# Side chains at the interface of a minibinder and formate dehydrogenase

The binder covered a mostly helical surface of a gammaproteobacterial formate dehydrogenase, where methionines and aromatic rings lay among charged and polar side chains beside a short loop. The 85-residue minibinder met this surface with its second and third helices. All structures and binding effects described here were computed, not observed in experiments.

Target sequence, possibly a single domain of the enzyme: MSHRTQNLIKMINQIADHTPLKDGDEKAAEVVAAHIQKFWAQPMRADIKHYLETDGSELNVLAAKAVRLL

Starting binder sequence: SKELEKIKRKKIVKALVEAIKKEIKKVGRKVKKAPDPAKKEKLWEEIKKNIFGIIEEMEKAKSLKEVFLYLFDILGNFAYIEDLL

Predicted complex (target, then binder):
Amino acid sequence: MSHRTQNLIKMINQIADHTPLKDGDEKAAEVVAAHIQKFWAQPMRADIKHYLETDGSELNVLAAKAVRLL
Amino acid sequence: SKELEKIKRKKIVKALVEAIKKEIKKVGRKVKKAPDPAKKEKLWEEIKKNIFGIIEEMEKAKSLKEVFLYLFDILGNFAYIEDLL
Repeated sequence: MSHRTQNLIKMINQIADHTPLKDGDEKAAEVVAAHIQKFWAQPMRADIKHYLETDGSELNVLAAKAVRLL
Repeated sequence: SKELEKIKRKKIVKALVEAIKKEIKKVGRKVKKAPDPAKKEKLWEEIKKNIFGIIEEMEKAKSLKEVFLYLFDILGNFAYIEDLL
């Protein structure tokens, strides 16, 4: 696994860990996905999507849900 | 107190933004010197735009926790482009 992909995993897991769940996990996943759409460059979004398609094991549950919404 | 926390937060954000802008200039110079620069310059412009967008959110942050979460995002964007240089 590339250093870039390892970094992206750390980033999205951190974003997910600090996203409130009070309005439900579907809403929280939408918030994380919206953040990524807004603040990640297209290659970064492509890399994390590819990771979910080929492995995904290091993504936490909310992060994985968010990536599926990209 | 909330007023003291706000004053400390604003001082920290100001210092961070100044440091981030210096790092933007440094990375920009590395991108210009990198081999095969056209694609890397295009990516850098997108990442730079994203970093400035995150700075705007960091300046509006209501807690130090939020400030450091935004800083983590910014550092990740730098790391992504720097890994390609």

Each variant carried replacements in the binder and was compared with the parent, the best design up to that point.

## Along helix 3

L69->V + A79->N improved predicted binding, and this variant became the parent. On helix 3, leucine had rested against target Q14 and H18, whereas the shorter valine reached only H18. Position 79 grazed target N7 before and after. Elsewhere, binder I47 settled against target M44 and binder F72 left target M11. These contacts did not clearly explain the gain.

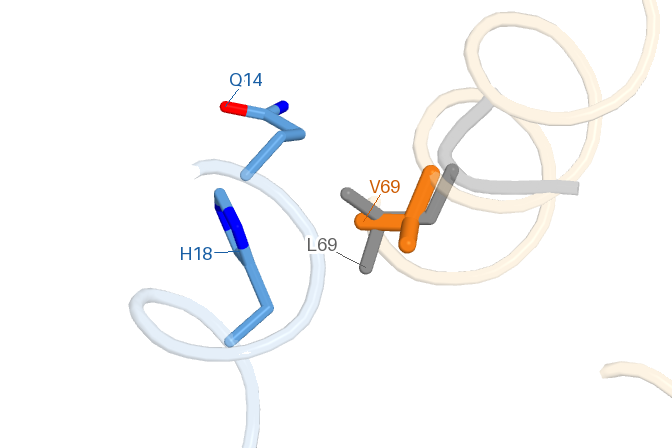
L69->V beside target Q14 and H18, with the old side chain in gray, the new one in orange and target residues in blue. Throughout, dashed lines are the polar contacts of just the one model drawn; the description keeps to bonds found in a majority of the models.

With D83->V + L84->N, the modelled interaction became much weaker. Both original residues, at the end of helix 3, had lain against target R4, and D83 had formed a salt bridge with it. Valine kept the contact but could not pair with the charge, while asparagine hardly reached the arginine. Either loss may have mattered.

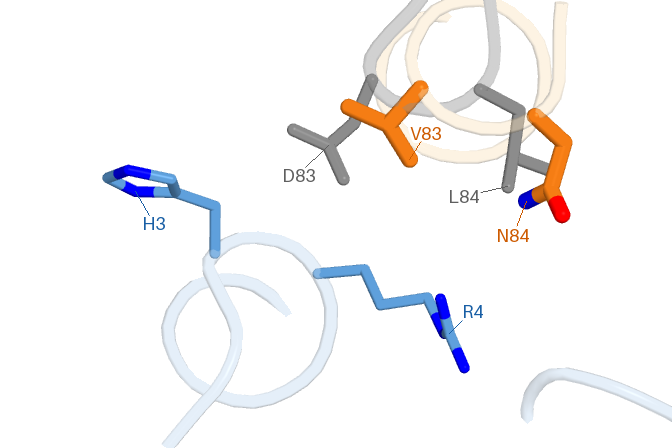
D83->V + L84->N near target H3 and R4.

G53->N + N79->A greatly reduced predicted binding. Little changed locally: position 53 on helix 2 still skimmed target F39, as did position 79 with target N7. Farther away, hydrogen bonds disappeared between binder E46 and the target Q42 backbone, and between the binder G76 backbone and target N7. Adding a side chain in place of glycine may have shifted the helices.

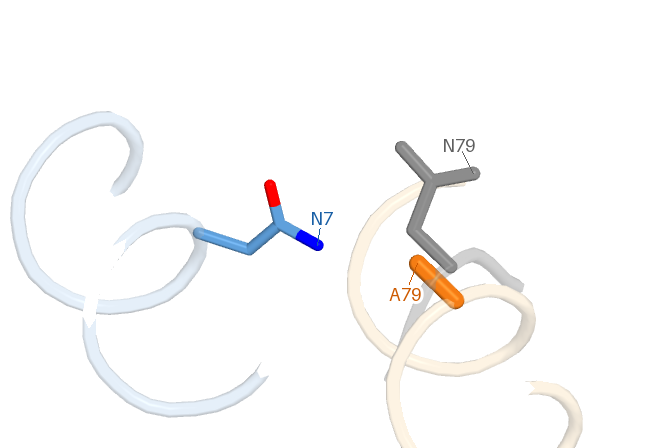
N79->A next to target N7.

## Helix 2 and the target loop

Predicted binding fell sharply with E46->S. The helix 2 glutamate had lain against target A41 and hydrogen-bonded to the backbone of target Q42. Serine, apparently too short for this role, only brushed A41. The salt bridge from binder D83 to target R4 also disappeared.

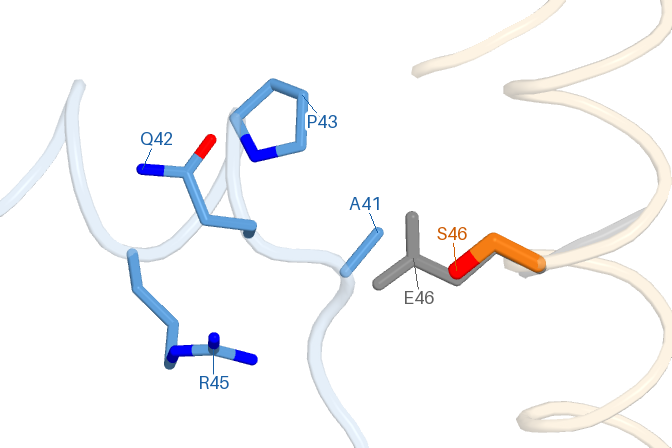
E46->S with target A41, Q42, P43 and R45.

E57->D made the modelled interaction far weaker. Aspartate preserved this helix 2 position's contact with target F39 and added a salt bridge to target K38. However, binder E46, I47 and N50 lost their packing against target A41, M44 and F39, respectively. The new ion pair seemed to come at the price of a poorer fit along the helix.

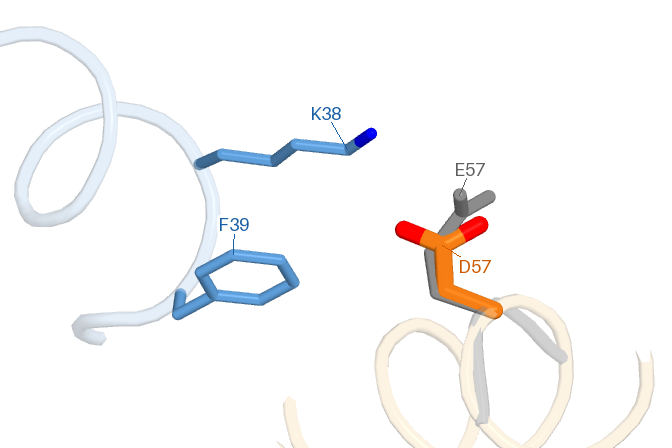
E57->D near target K38 and F39, with the old binder superimposed on the new pose.

## The target histidines and the surrounding face

K65->E left predicted binding essentially unchanged, so the parent was retained. Lysine on helix 3 had leaned on target H18, and glutamate did the same while adding a hydrogen bond to it. Tolerance of this reversal suggested that the sign of the charge mattered little here.

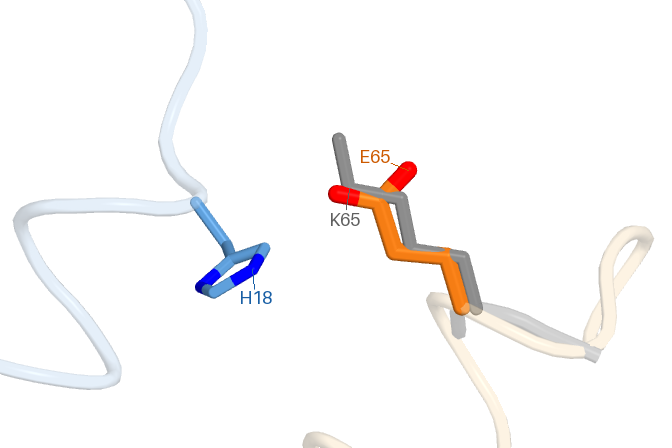
K65->E beside target H18.

For N50->Q + Y80->N, predicted binding was greatly reduced. In the parent, N50 on helix 2 had contacted target F39 and hydrogen-bonded to its backbone. Y80 on helix 3 had spread across target R4, L8 and M44 and hydrogen-bonded to target D47. The variant could not be placed reliably on the target, so its contacts were unknown, and the effects of lengthening one side chain and shrinking the other could not be separated.

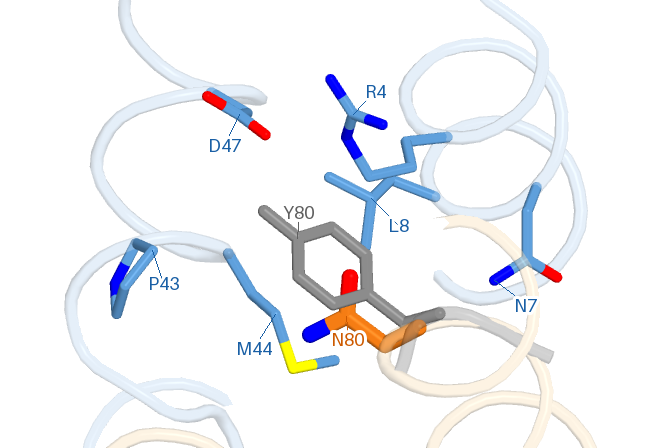
Y80->N among target R4, N7, L8, P43, M44 and D47, with the variant overlaid on the earlier design's pose.

D73->E strengthened the modelled interaction and was carried forward into the new parent. Aspartate on helix 3 had hydrogen-bonded to target H35. Glutamate kept that bond, added another to target W40, and packed against target I15 and H35. Since the charge was the same, the benefit probably came from the extra methylene, which gave the carboxylate more reach and supplied some nonpolar surface.

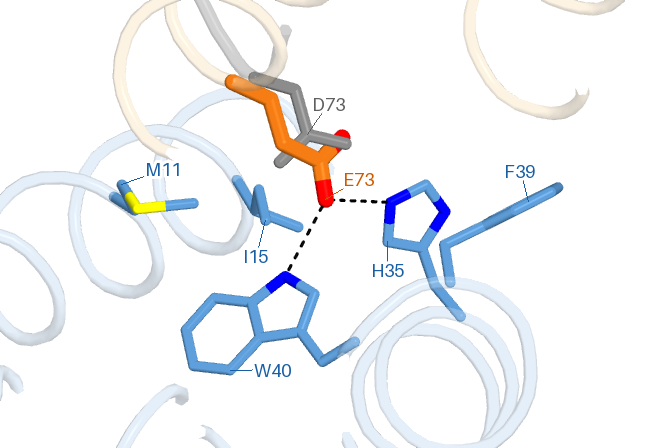
D73->E among target M11, I15, H35, F39 and W40.

E46->M + F72->Y reduced predicted binding. Methionine lay against target P43, giving up glutamate's contact with target A41 and its hydrogen bond to the Q42 backbone. On helix 3, tyrosine covered target K10 and Q14 as phenylalanine had, while binder Y80 lost touch with target P43. The contacts pointed toward position 46, although neither replacement was tested alone.

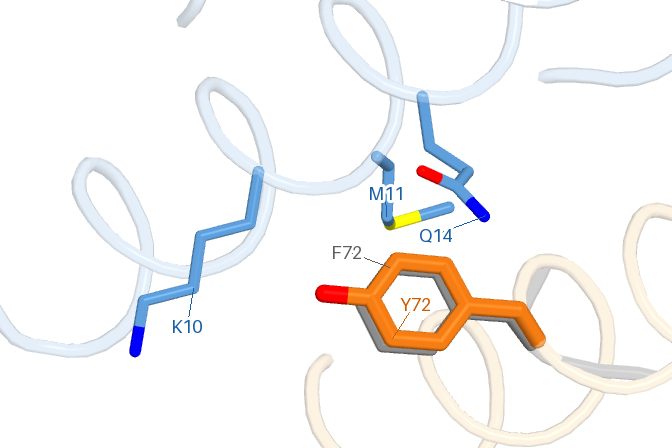
F72->Y with target K10, M11 and Q14.

The modelled interaction stayed about as strong with N79->R, and the replacement was not adopted. Arginine formed a hydrogen bond with target N7, which asparagine had scarcely reached. The cost of ordering a long, well-hydrated side chain may have offset that bond.

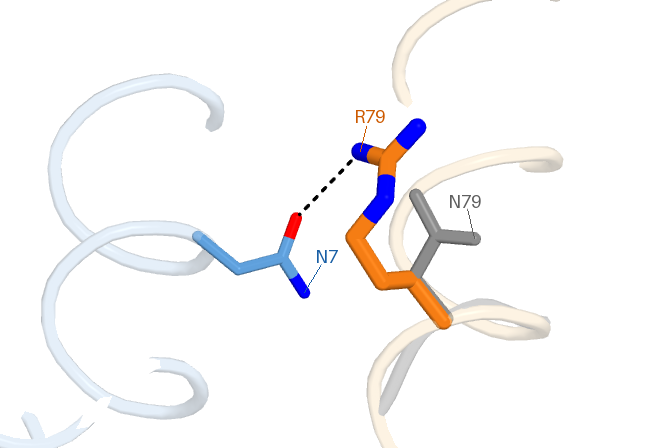
N79->R next to target N7.

With E46->K + E73->D, the modelled interaction weakened. Lysine made only glancing contact with target A41 and lacked the bond to the target Q42 backbone. Aspartate kept its hydrogen bond to target H35 but surrendered the bond to W40 and the packing on I15 and H35. Undoing the earlier gain at position 73 probably contributed, leaving the lysine's share uncertain.

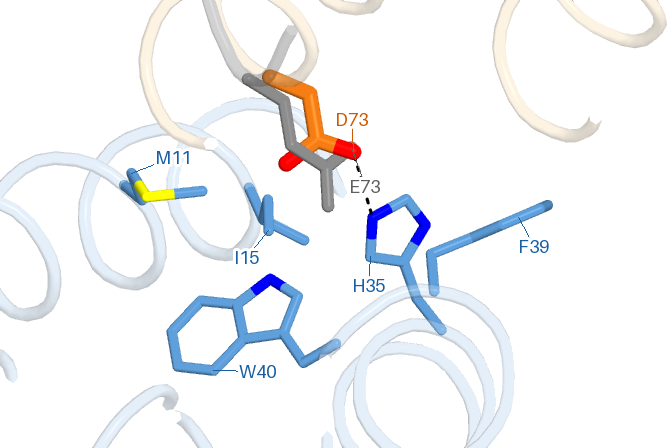
E73->D among target M11, I15, H35, F39 and W40.

E73->Y caused a large reduction in predicted binding. The ring nestled against target M11, I15, F39 and W40, but glutamate's hydrogen bonds to target H35 and W40 were gone. Binder E46 also lost its hold on target A41 and Q42. Broader nonpolar contact apparently could not substitute for a well-placed carboxylate.

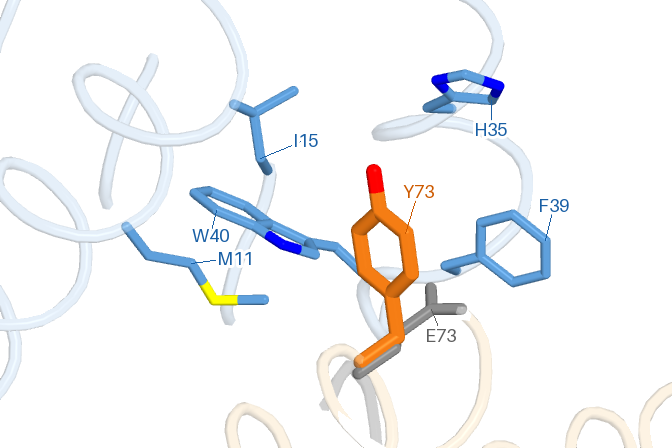
E73->Y with target M11, I15, H35, F39 and W40, the old binder being superimposed on the new pose.

N79->A made no appreciable difference to predicted binding, and the parent kept asparagine. Both side chains only brushed target N7. Together with the arginine result, this marked position 79 as tolerant. It also suggested that L69->V had driven the first gain and G53->N the loss in its own pair, though those variants had different parents.

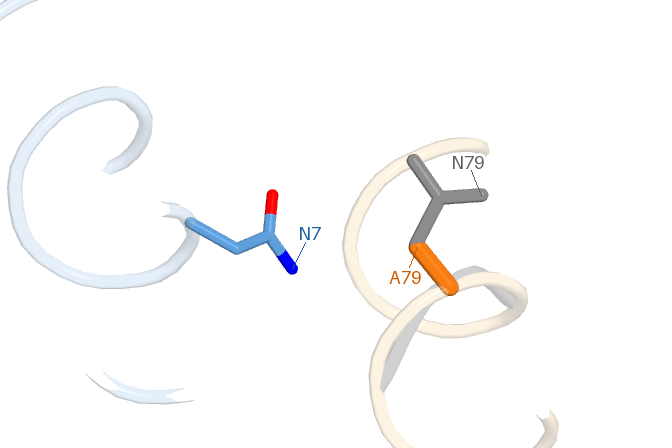
N79->A beside target N7.

K65->E, now tried in the parent containing E73, again left predicted binding about the same. As before, glutamate preserved the contact with target H18 and added a hydrogen bond without evident benefit. Lysine stayed.

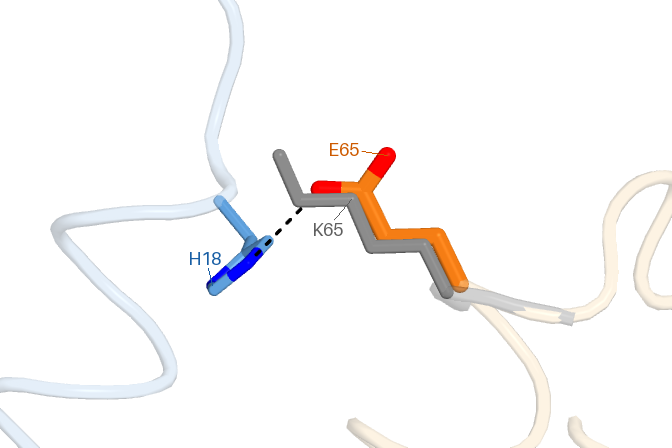
K65->E next to target H18.

## Around target F39, M44 and the neighboring helix

The replacement N77->R weakened the modelled interaction considerably. Asparagine on helix 3 had made only light contact with target M11, F39 and M44. Arginine pressed against M44 and bonded to the F39 backbone, while binder N50 switched its hydrogen bond from that backbone to target A41. Binder E73 also lost its bond to target W40. The larger residue seemed to make its contacts at its neighbors' expense.

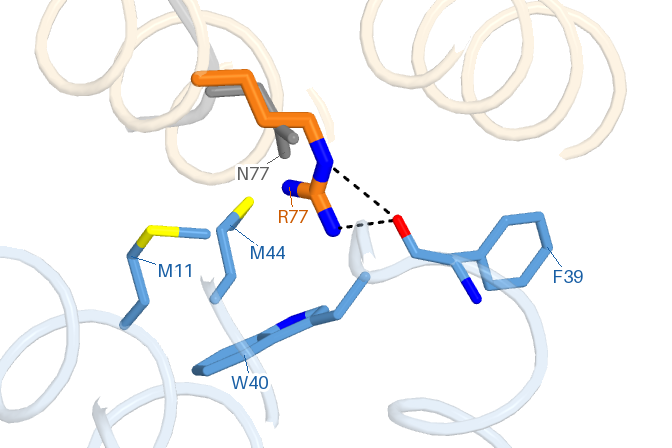
N77->R among target M11, F39, W40 and M44.

N50->Q + G76->S sharply reduced predicted binding. Binder N50 had bonded to the target F39 backbone, and the backbone of G76 on helix 3 to target N7. No dependable bound arrangement emerged for the variant. Serine might have crowded a close approach, but both variants containing Q50 had lacked a reliable pose, which cast suspicion on the longer amide without isolating it.

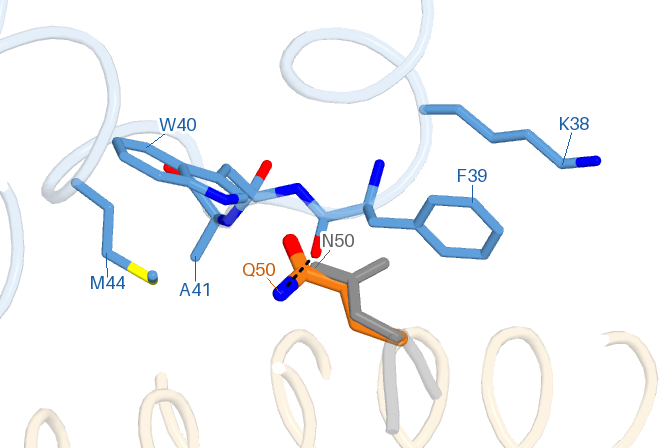
N50->Q near target K38, F39, W40, A41 and M44.

With Y80->I, predicted binding dropped steeply. Isoleucine still touched target R4, P43 and M44 and picked up A41, but it lost tyrosine's contact with target L8 and hydrogen bond to target D47. Binder N50 also lost its bond to the target F39 backbone. The site appeared to favor a long aromatic side chain with a polar tip over a branched aliphatic one.

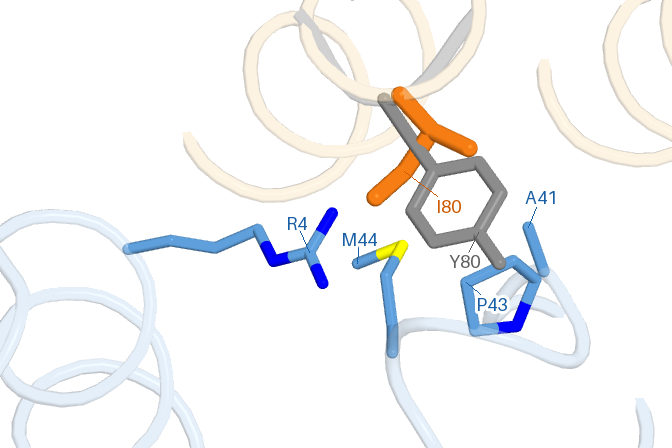
Y80->I with target R4, A41, P43 and M44, the old binder being overlaid on the new pose.

N50->Y + E57->A gave a much weaker modelled interaction. Tyrosine stretched across target K38, F39, W40 and A41 but lacked asparagine's hydrogen bond to the backbone. Alanine still touched target F39, as glutamate had. Trading a directed bond for bulk was a plausible cause, though position 57 had already proved sensitive to shortening.

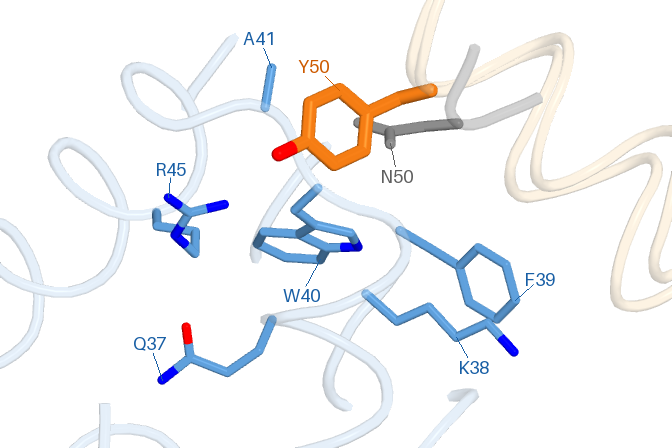
N50->Y among target Q37, K38, F39, W40, A41 and R45.

After K65->T + F72->E, predicted binding was roughly unchanged, and the parent stood. Threonine largely withdrew from target H18, against which lysine had rested. Glutamate kept phenylalanine's contact with target Q14 but not with target K10. Neither lost contact seemed essential, unless the two replacements had opposing effects.

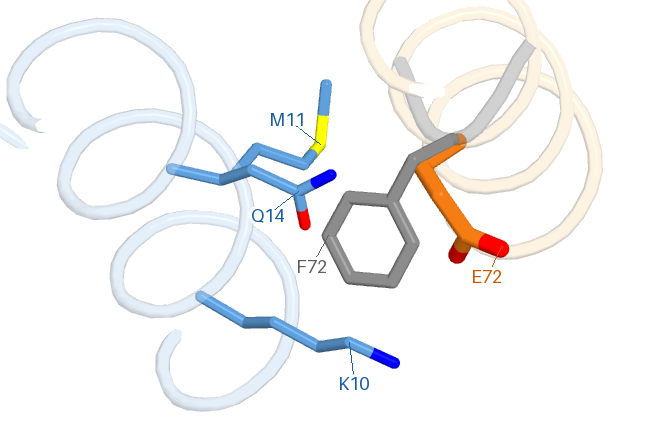
F72->E with target K10, M11 and Q14.

## The interface as a whole

The best design carried L69->V + D73->E + A79->N. Its predicted binding was greatly improved over the start, and its interface was modelled with confidence.

Final binder sequence: SKELEKIKRKKIVKALVEAIKKEIKKVGRKVKKAPDPAKKEKLWEEIKKNIFGIIEEMEKAKSLKEVFVYLFEILGNFNYIEDLL

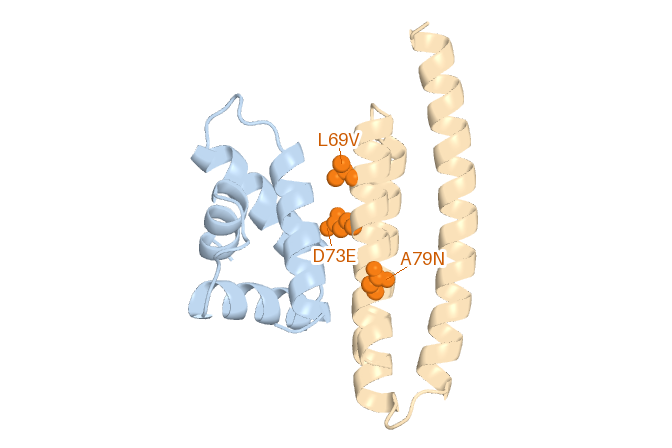
The whole final complex, with the target in pale blue, the binder in pale orange and side chains that differ from the start as orange spheres.

The predictions favored a binder whose polar groups reached specific partners while the rest of each side chain packed nearby. On helix 3, that meant glutamate at 73 for target H35 and W40, and tyrosine at 80 to span target R4, L8, P43 and M44 and bond to D47. Binder D83 and L84, tested only together, supplied an acid and a nonpolar contact for target R4. On helix 2, the preferred residues were glutamate at 46 and probably asparagine at 50, both bonding to the target backbone, with glutamate at 57 against target F39. Valine probably suited binder position 69, while positions 65 and 79, and perhaps 72, accepted varied chemistry.

The predictions argued against shortening the binder's glutamates at 46, 57 and 73, removing the ring at 80, or placing tyrosine at 73 or arginine at 77. Less certainly, because the replacements came in pairs, they disfavored enlarging binder N50, G53 or G76. New salt bridges and broader packing did not improve predicted binding when they came with the loss of these established contacts.